User: The target is S-adenosyl-L-methionine-dependent tRNA 4-demethylwyosine synthase from Euryarchaeota.

Target sequence: MDSYPDNLYITLPAPTKEIYEHICNPQIKDGWSKLNESLELIQKIKTKRRILRLTLVKDFNMKGVEEYSKLIEKTNPDYIEAKAYMFVGYSRKRLEVENMPMFDDVLEFCKELEEKTGYKSIDFAKDSRVILLSRN

Starting nanobody, numbered sequentially: QVQLQESGGGLVQPGGSLRLSCAASGLTDSIYLLSWYRQAPGKERELVATTTARLPYPQYADSVKGRFTISRDNAKNTVSLQMNSLKPEDTAVYYCNLPDVTSDPGRDYWGQGTQVTVSS

This is the structural model for those sequences.
């Protein structure tokens, strides 16, 4: 068995501290700082794949693509997974179903990511409302 | 449940060709990195080629570029690796790998491996 993980994921829930605090209502007072530390350290951890996961929430974090691009550049992941938030069961703050993006919303957001980052969409799953992007 | 069945390994002369196949079943509405890895004796397992299903974006290790071609047969859910101009350095166990990169916590599926031996 290899001595390192197959996949390393970091979830980036927001492009800025302000949006992060609005969406996540964090219990940890320095959560944004710890997240940014993790983004910087991901390249130092030996793994087969590095994936930055964006969980998109309409009207909350589907903005600030330029700020996302700065974080993506700092992280330099192998892949970006952009996935629509899915309203299932009891979400902590009971987000509305209207905050669940459609696949076309995810697609539009990813086109902006491609323009700002140079990453390229390489696959998708429409029913799951997710797009995978790869570093060139 | 994802299941992978590999085939196509064997003994071949230098300069020869071989085609590996990986039949996958149980795939879900998700994103899989369709990959081949190889492991030579005493070495770490290394990525050989990868592609994707719906927007094929094949990528290759430098050591195999121009000689190997990864492809997918959409109708059969089969991932193939066409290996041309084989060299003794290509001798390894080849593994089919189909990580589901979009599931949480992500699921990584491996085949049993198939031996490729390139020798005079």
């Amino acid at each position: 068995m290899d001595s390192y993980p197959d996949n390393l994921y970091i979830t980036l829930p927001a492009p800025t501290k302000e949006i992060y605090e609005h969406i996540c209502n964090p219990q940890i007072k320095d959560g944004w700082s710890k997240l940014n530390e993790s983004l910087e350290l991901i390249q130092k951890i030996k793994t087969k794949r590095r994936i930055l996961r964006l969980t998109l929430v309409k009207d909350f974090n589907m903005k600030g693509v330029e700020e996302y691009s700065k974080l993506i550049e700092k992280t330099n992941p192998d892949y970006i997974e952009a996935k629509a938030y899915m309203f299932v069961g009891y979400s902590r703050k009971r987000l509305e179903v209207e905050n669940m993006p459609m696949f076309d919303d995810v697609l539009e957001f990813c086109k902006e990511l491609e323009e700002k980052t140079g990453y390229k969409s390489i696959d998708f799953a429409k029913d799951s409302r997710v797009i995978l992007l790869s570093r060139n | 449940q994802v299941q992978l069945q590999e085939s196509g390994g064997g003994l071949v002369q230098p300069g020869g060709s071989l085609r590996l196949s990986c039949a996958a079943s149980g795939l879900t509405d998700s994103i899989y990195l369709l990959s081949w890895y190889r492991q030579a004796p005493g070495k770490e397992r290394e990525l050989v080629a990868t592609t994707t299903a719906r927007l094929p974006y094949p990528q290759y290790a430098d050591s195999v570029k121009g000689r190997f071609t990864i492809s997918r047969d959409n109708a059969k859910n089969t991932v193939s690796l066409q290996m041309n101009s084989l060299k003794p350095e290509d001798t390894a166990v080849y593994y089919c790998n189909l990580p589901d990169v979009t599931s949480d916590p992500g699921r990584d599926y491996w085949g049993q491996g198939t031996q490729v031996t390139v020798s005079s």

Every structure and binding outcome here comes from computation rather than measurement. Does S103G strengthen or weaken the complex?

Model: It is predicted to weaken it greatly. The binder's Ser103, in CDR3, hydrogen-bonds through its backbone to the target's Arg53. Glycine could do the same, yet the variant has no reliable placement, perhaps because the loop becomes too flexible.

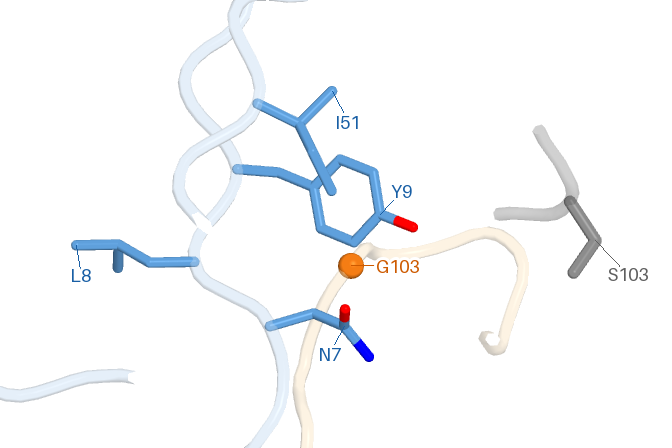
S103G overlaid on the earlier pose near the target's Asn7, Tyr9 and Ile51, with the old side chain gray, the new orange and target residues blue. Only one of the repeated predictions is pictured each time, with dashes for its possible hydrogen bonds; only those that persist from model to model count as bonds in the text.

User: Would the Y57S, D108K variant outcompete the running best?

Model: No, it is predicted to lose badly, with no dependable pose. In CDR2, Tyr57 lies against the target's Lys120 and Ile122 and hydrogen-bonds to Asn136. In CDR3, Asp108 forms a salt bridge with the target's Arg49. Losing the ring or reversing the charge could each be responsible.

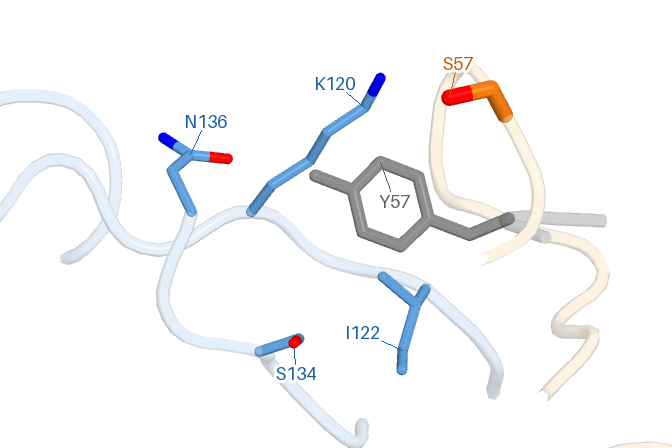
Y57S overlaid on the earlier pose beside the target's Lys120, Ile122 and Asn136.

User: Does Y57F with D108S represent an improvement?

Model: No, a large predicted regression, again without a trustworthy pose. Even these milder substitutions remove the binder's hydroxyl facing the target's Asn136 and its charge facing Arg49. Either may matter.

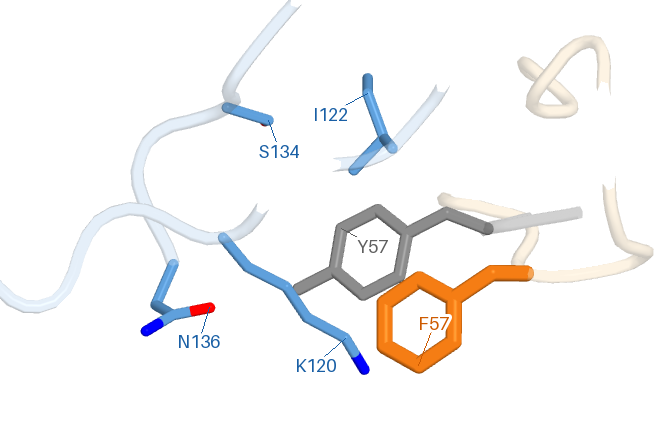
Y57F overlaid on the earlier pose beside the target's Lys120, Ile122 and Asn136.

User: Would Y57L with S103D make the binder better?

Model: Probably not; it looks worse in the prediction. The binder's Leu57 keeps contact with the target's Ile122 but loses Lys120 and Asn136. Its Asp103 only grazes the target's Tyr9 and Arg53, without the backbone hydrogen bond. Both losses could contribute.

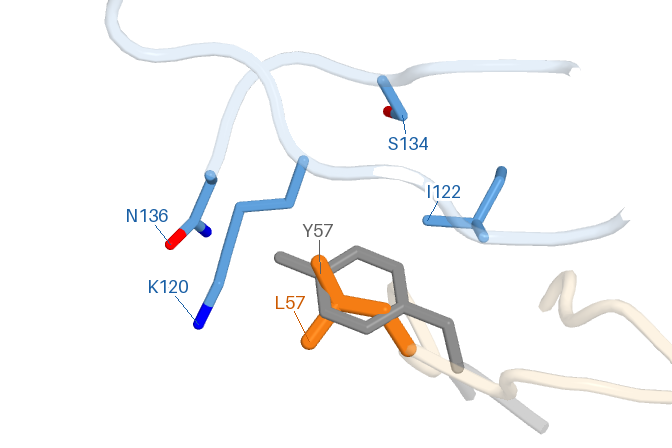
Y57L beside the target's Lys120, Ile122 and Asn136.

User: Explain what I31F does to binding.

Model: It severely impairs predicted binding. Ile31, in CDR1, nestles against the target's Asp123, Phe124, Val130, Ile131 and Leu132. Phenylalanine finds no stable contact, suggesting it is too bulky for this largely hydrophobic patch. The binder shifts: its Tyr32 reaches the target's Glu81, Val130 and Leu132, while its Asp29 lets go of Asp127 and Ser128.

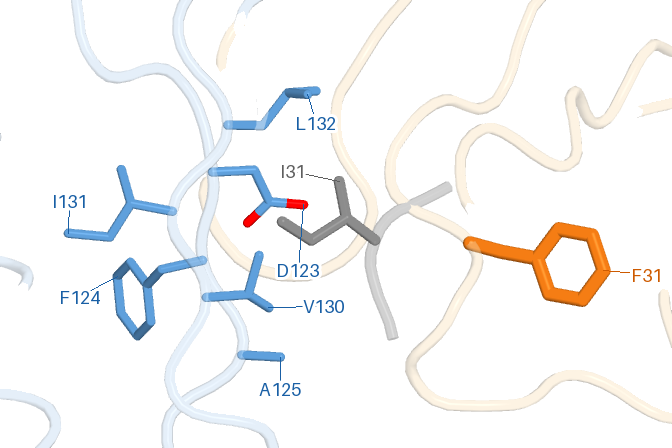
I31F near the target's Phe124, Val130 and Leu132.

User: Do S30G and I31E strengthen or weaken the complex?

Model: They are predicted to weaken it sharply, leaving the pose uncertain. The binder's Ser30 only brushes the target's Ala125, so the likelier cause is a charge at position 31, facing hydrophobic residues and the target's acidic Asp123. Added flexibility from glycine could also contribute.

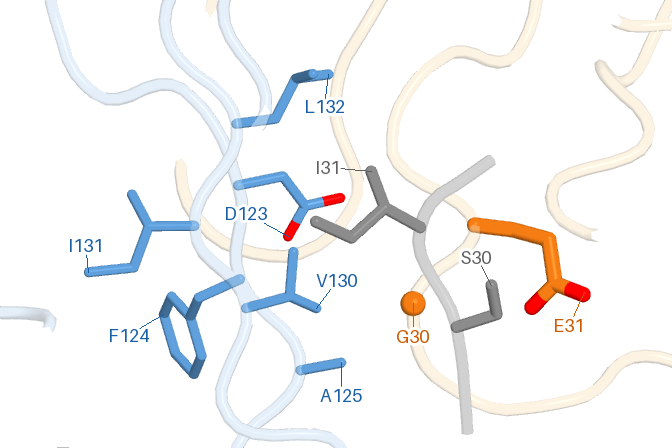
S30G and I31E overlaid on the earlier pose near the target's Asp123, Phe124 and Val130.

User: Would the L33V, V101H variant outcompete the running best?

Model: No, it is expected to fall far behind, and its placement is unreliable. Leu33, in CDR1, rests on the target's Tyr79. Val101, in CDR3, touches the target's Leu132 and makes backbone hydrogen bonds to Tyr9 and Arg53. A larger, polar histidine might disturb these, though the shorter side chain at 33 may share the blame.

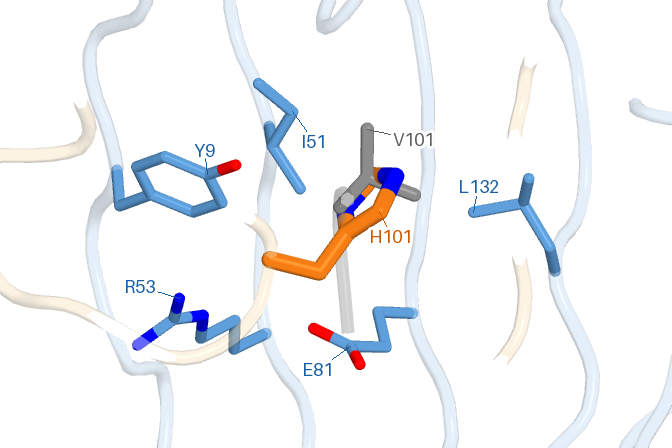
V101H near the target's Tyr9, Arg53 and Leu132.

User: Does I31V with P99L represent an improvement?

Model: Yes, a predicted improvement, and it becomes the running best. The binder's Val31 retains the target's Phe124, Val130 and Leu132. In CDR3, Leu99 keeps proline's contact with the target's Arg49 and also reaches Asn7. That reach may outweigh the lost salt bridge between the binder's Arg54 and the target's Asp123, but neither substitution can be credited alone.

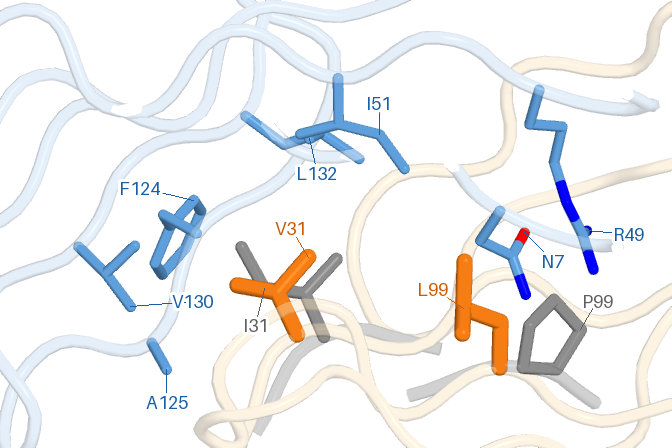
I31V and P99L with the target's Asn7, Arg49, Phe124, Val130 and Leu132.

User: Would L33V alone make the binder better?

Model: Probably not; predicted binding is worse. In the running best, Leu33 spans the target's Tyr79 and Leu132, whereas valine reaches only Tyr79. Leucine's extra length seems useful for bridging them.

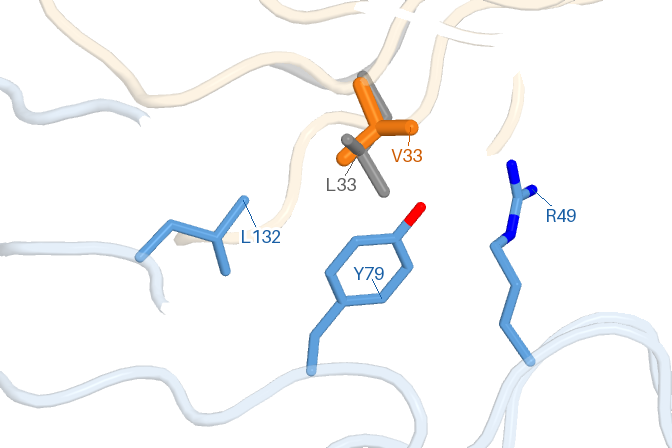
L33V beside the target's Tyr79 and Leu132.

User: Explain what L99W does to binding.

Model: It leaves predicted binding about the same, so leucine stays. Tryptophan keeps the target's Asn7 and Arg49, adds Ile51 and Tyr79, and hydrogen-bonds to Tyr9. Losses elsewhere may offset this: the binder's Glu44 gives up a salt bridge to the target's Lys46, and its Gln59 loses hydrogen bonds to Tyr79 and Ser134.

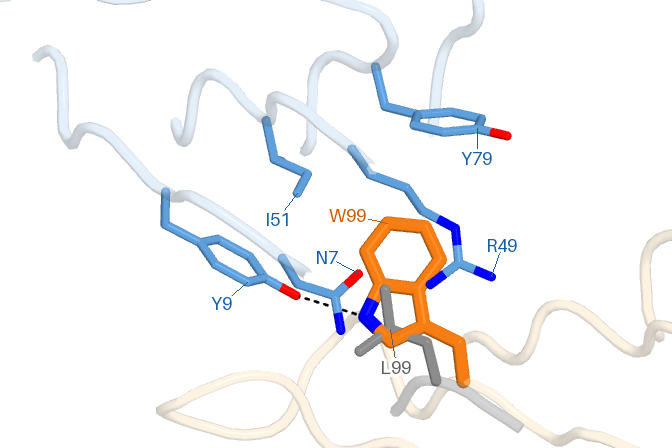
L99W among the target's Asn7, Tyr9, Arg49, Ile51 and Tyr79.

User: Does T52L strengthen or weaken the complex?

Model: Neither, by the prediction, so it is not kept. Leucine at this CDR2 position lies against the target's Ile122 and Asp123, as threonine does. Nearby gains and losses apparently cancel.

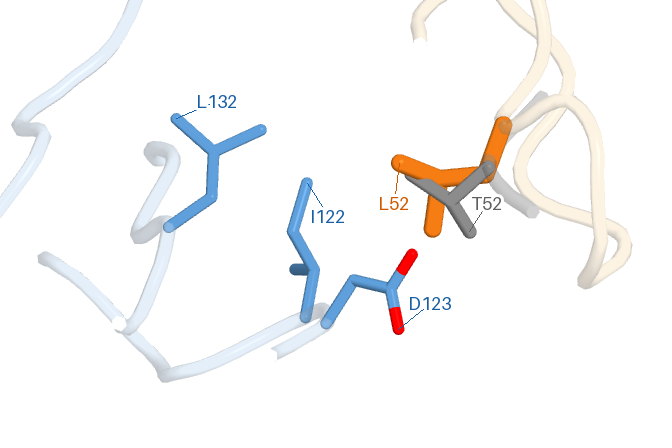
T52L beside the target's Ile122 and Asp123.

User: Would the T52Y, R54L variant outcompete the running best?

Model: No, it is predicted to lose by a wide margin. The binder's Tyr52 reaches the target's Tyr79 but leaves Asp123. Its Leu54 makes a backbone hydrogen bond with the target's Ile122, replacing arginine's bonds to Asp123 and Phe124. Binder residues 53 and 55 also lose their backbone bonds to Asp123, suggesting that one or both substitutions displace CDR2 along this target strand.

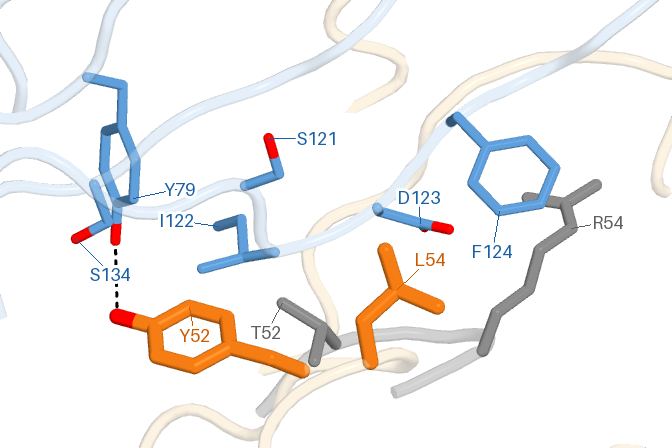
T52Y and R54L near the target's Tyr79, Ile122, Asp123 and Phe124, with the old binder overlaid on the new pose.

User: Does L99P with D100N represent an improvement?

Model: No, a predicted regression. Restoring the binder's Pro99 keeps the target's Arg49 but gives up Asn7, while binder residue 100 hardly meets the target's Tyr9 in either form. This points toward leucine being useful at 99, although the lost charge at 100 could matter too.

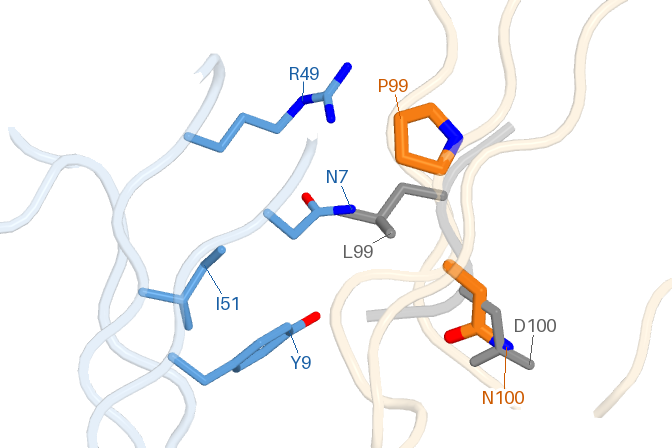
L99P and D100N near the target's Asn7, Tyr9 and Arg49.

User: Would T52L with D104E make the binder better?

Model: Probably not; it looks unchanged in the prediction, and neither is kept. The binder's Leu52 again touches the target's Ile122 and Asp123. In CDR3, the longer Glu104 retains aspartate's salt bridge to the target's Arg53 and adds one to Lys83, without apparent benefit.

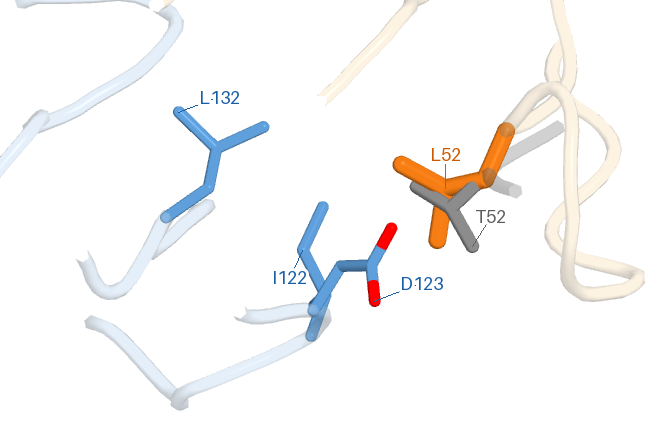
T52L beside the target's Ile122, Asp123 and Leu132.

User: Explain what L55D with D100Y does to binding.

Model: Predicted binding is essentially unchanged, and the running best stands. In CDR2, Asp55 gives up leucine's packing on the target's Ile122 and Phe124 and its backbone bond to Asp123. The binder's Tyr100 still only skims the target's Tyr9. New contacts, such as the binder's Val101 with the target's Leu132, may compensate.

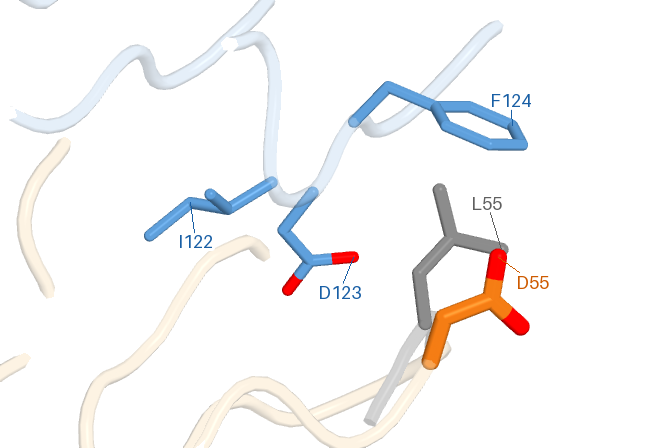
L55D near the target's Ile122, Asp123 and Phe124.

User: Does A53L strengthen or weaken the complex?

Model: It is predicted to strengthen it, and this variant becomes the running best. The contacts do not explain why: this CDR2 residue makes the same backbone hydrogen bond to the target's Asp123, and the binder's Leu55 even loses touch with Ile122.

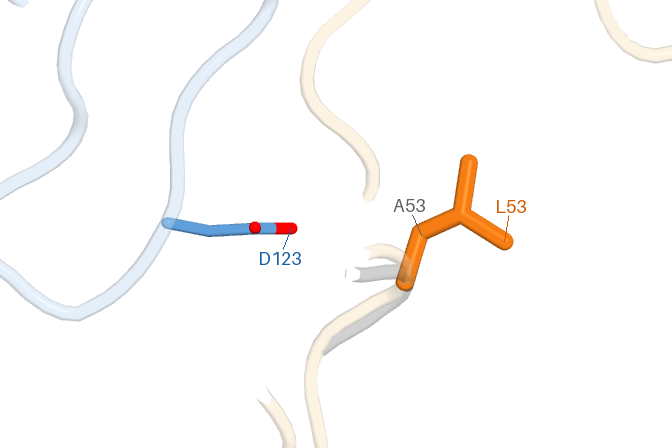
A53L beside the target's Asp123.

User: Would the T52L, L53K variant outcompete the running best?

Model: No, it is expected to lose heavily. The binder's Leu52 adds contact with the target's Leu132, and its Lys53 keeps the backbone bond to Asp123, but its Arg54 loses its own. T52L was neutral earlier, which casts suspicion on lysine, though leucine at 52 might also fit poorly beside a larger neighbor.

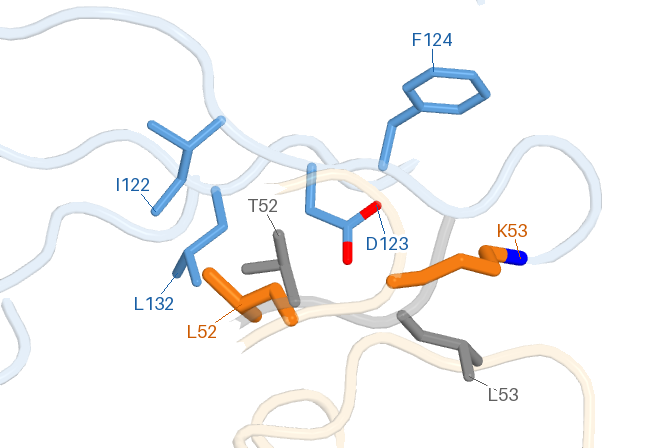
T52L and L53K near the target's Ile122, Asp123, Phe124 and Leu132.

User: Does T52S with T102D represent an improvement?

Model: Yes, a predicted improvement, and both are kept. The binder's smaller Ser52 gives up contact with the target's Asp123 but hydrogen-bonds to the backbone of Ile122. In CDR3, Asp102 trades threonine's hydrogen bond to the target's Glu81 for a salt bridge with Lys83 and contact with Val130, despite Glu81's like charge nearby. Either substitution could drive the gain.

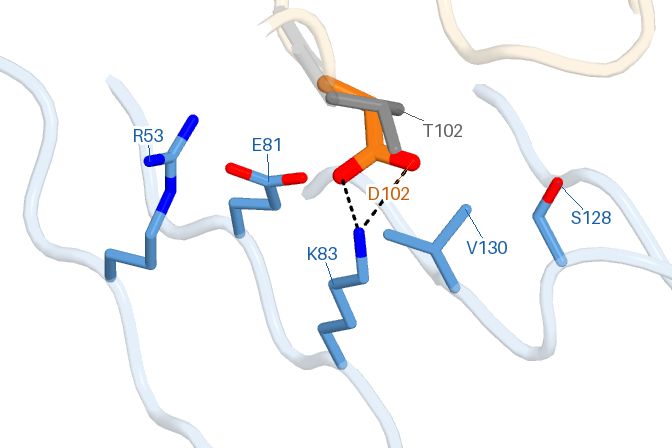
T102D beside the target's Glu81, Lys83 and Val130.

User: Which design is best overall, and what does this target want from a binder?

Model: That last variant, carrying I31V, T52S, A53L, P99L and T102D. Its modelled interface is confident, and its predicted binding is far better than the starting design's.

Final sequence: QVQLQESGGGLVQPGGSLRLSCAASGLTDSVYLLSWYRQAPGKERELVATTSLRLPYPQYADSVKGRFTISRDNAKNTVSLQMNSLKPEDTAVYYCNLLDVDSDPGRDYWGQGTQVTVSS

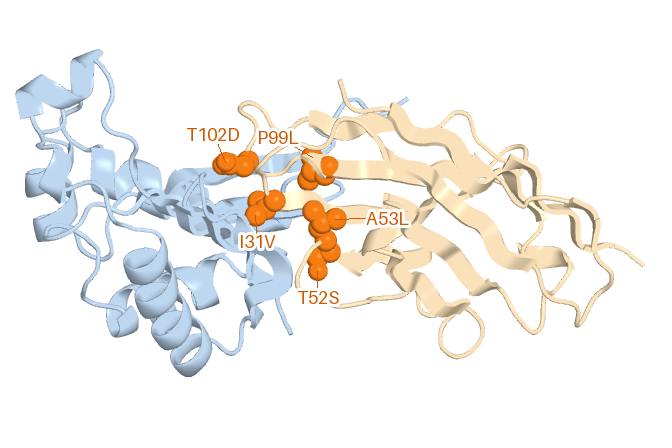
The final complex, with the target pale blue, the binder pale orange and side chains that differ from the start as orange spheres.

In CDR1, the predictions favor a compact aliphatic residue at 31, against the target's Phe124, Val130 and Leu132, and leucine at 33, bridging Tyr79 and Leu132. They argue against a ring at 31, probably a charge there too, and against shortening 33.

In CDR2, they favor hydrogen bonds along the target's Ile122 to Phe124 strand. The best combination has serine at 52, leucine at 53, arginine at 54 pairing with the target's Asp123, and tyrosine at 57 reaching Lys120 and Asn136. Variants with Tyr52 and Leu54, with Lys53, or without Tyr57 all fare worse, though each involves paired substitutions.

In CDR3, they favor leucine at 99 against the target's Asn7 and Arg49, with tryptophan tolerated. The binder's Val101 and Ser103 supply backbone bonds in the region of the target's Tyr9 and Arg53, and glycine at 103 is best avoided. Aspartates at 102 and 108 pair with the target's Lys83 and Arg49, respectively. Extra contacts alone do not reliably improve predicted binding, so the safer substitutions appear to be those that preserve this network.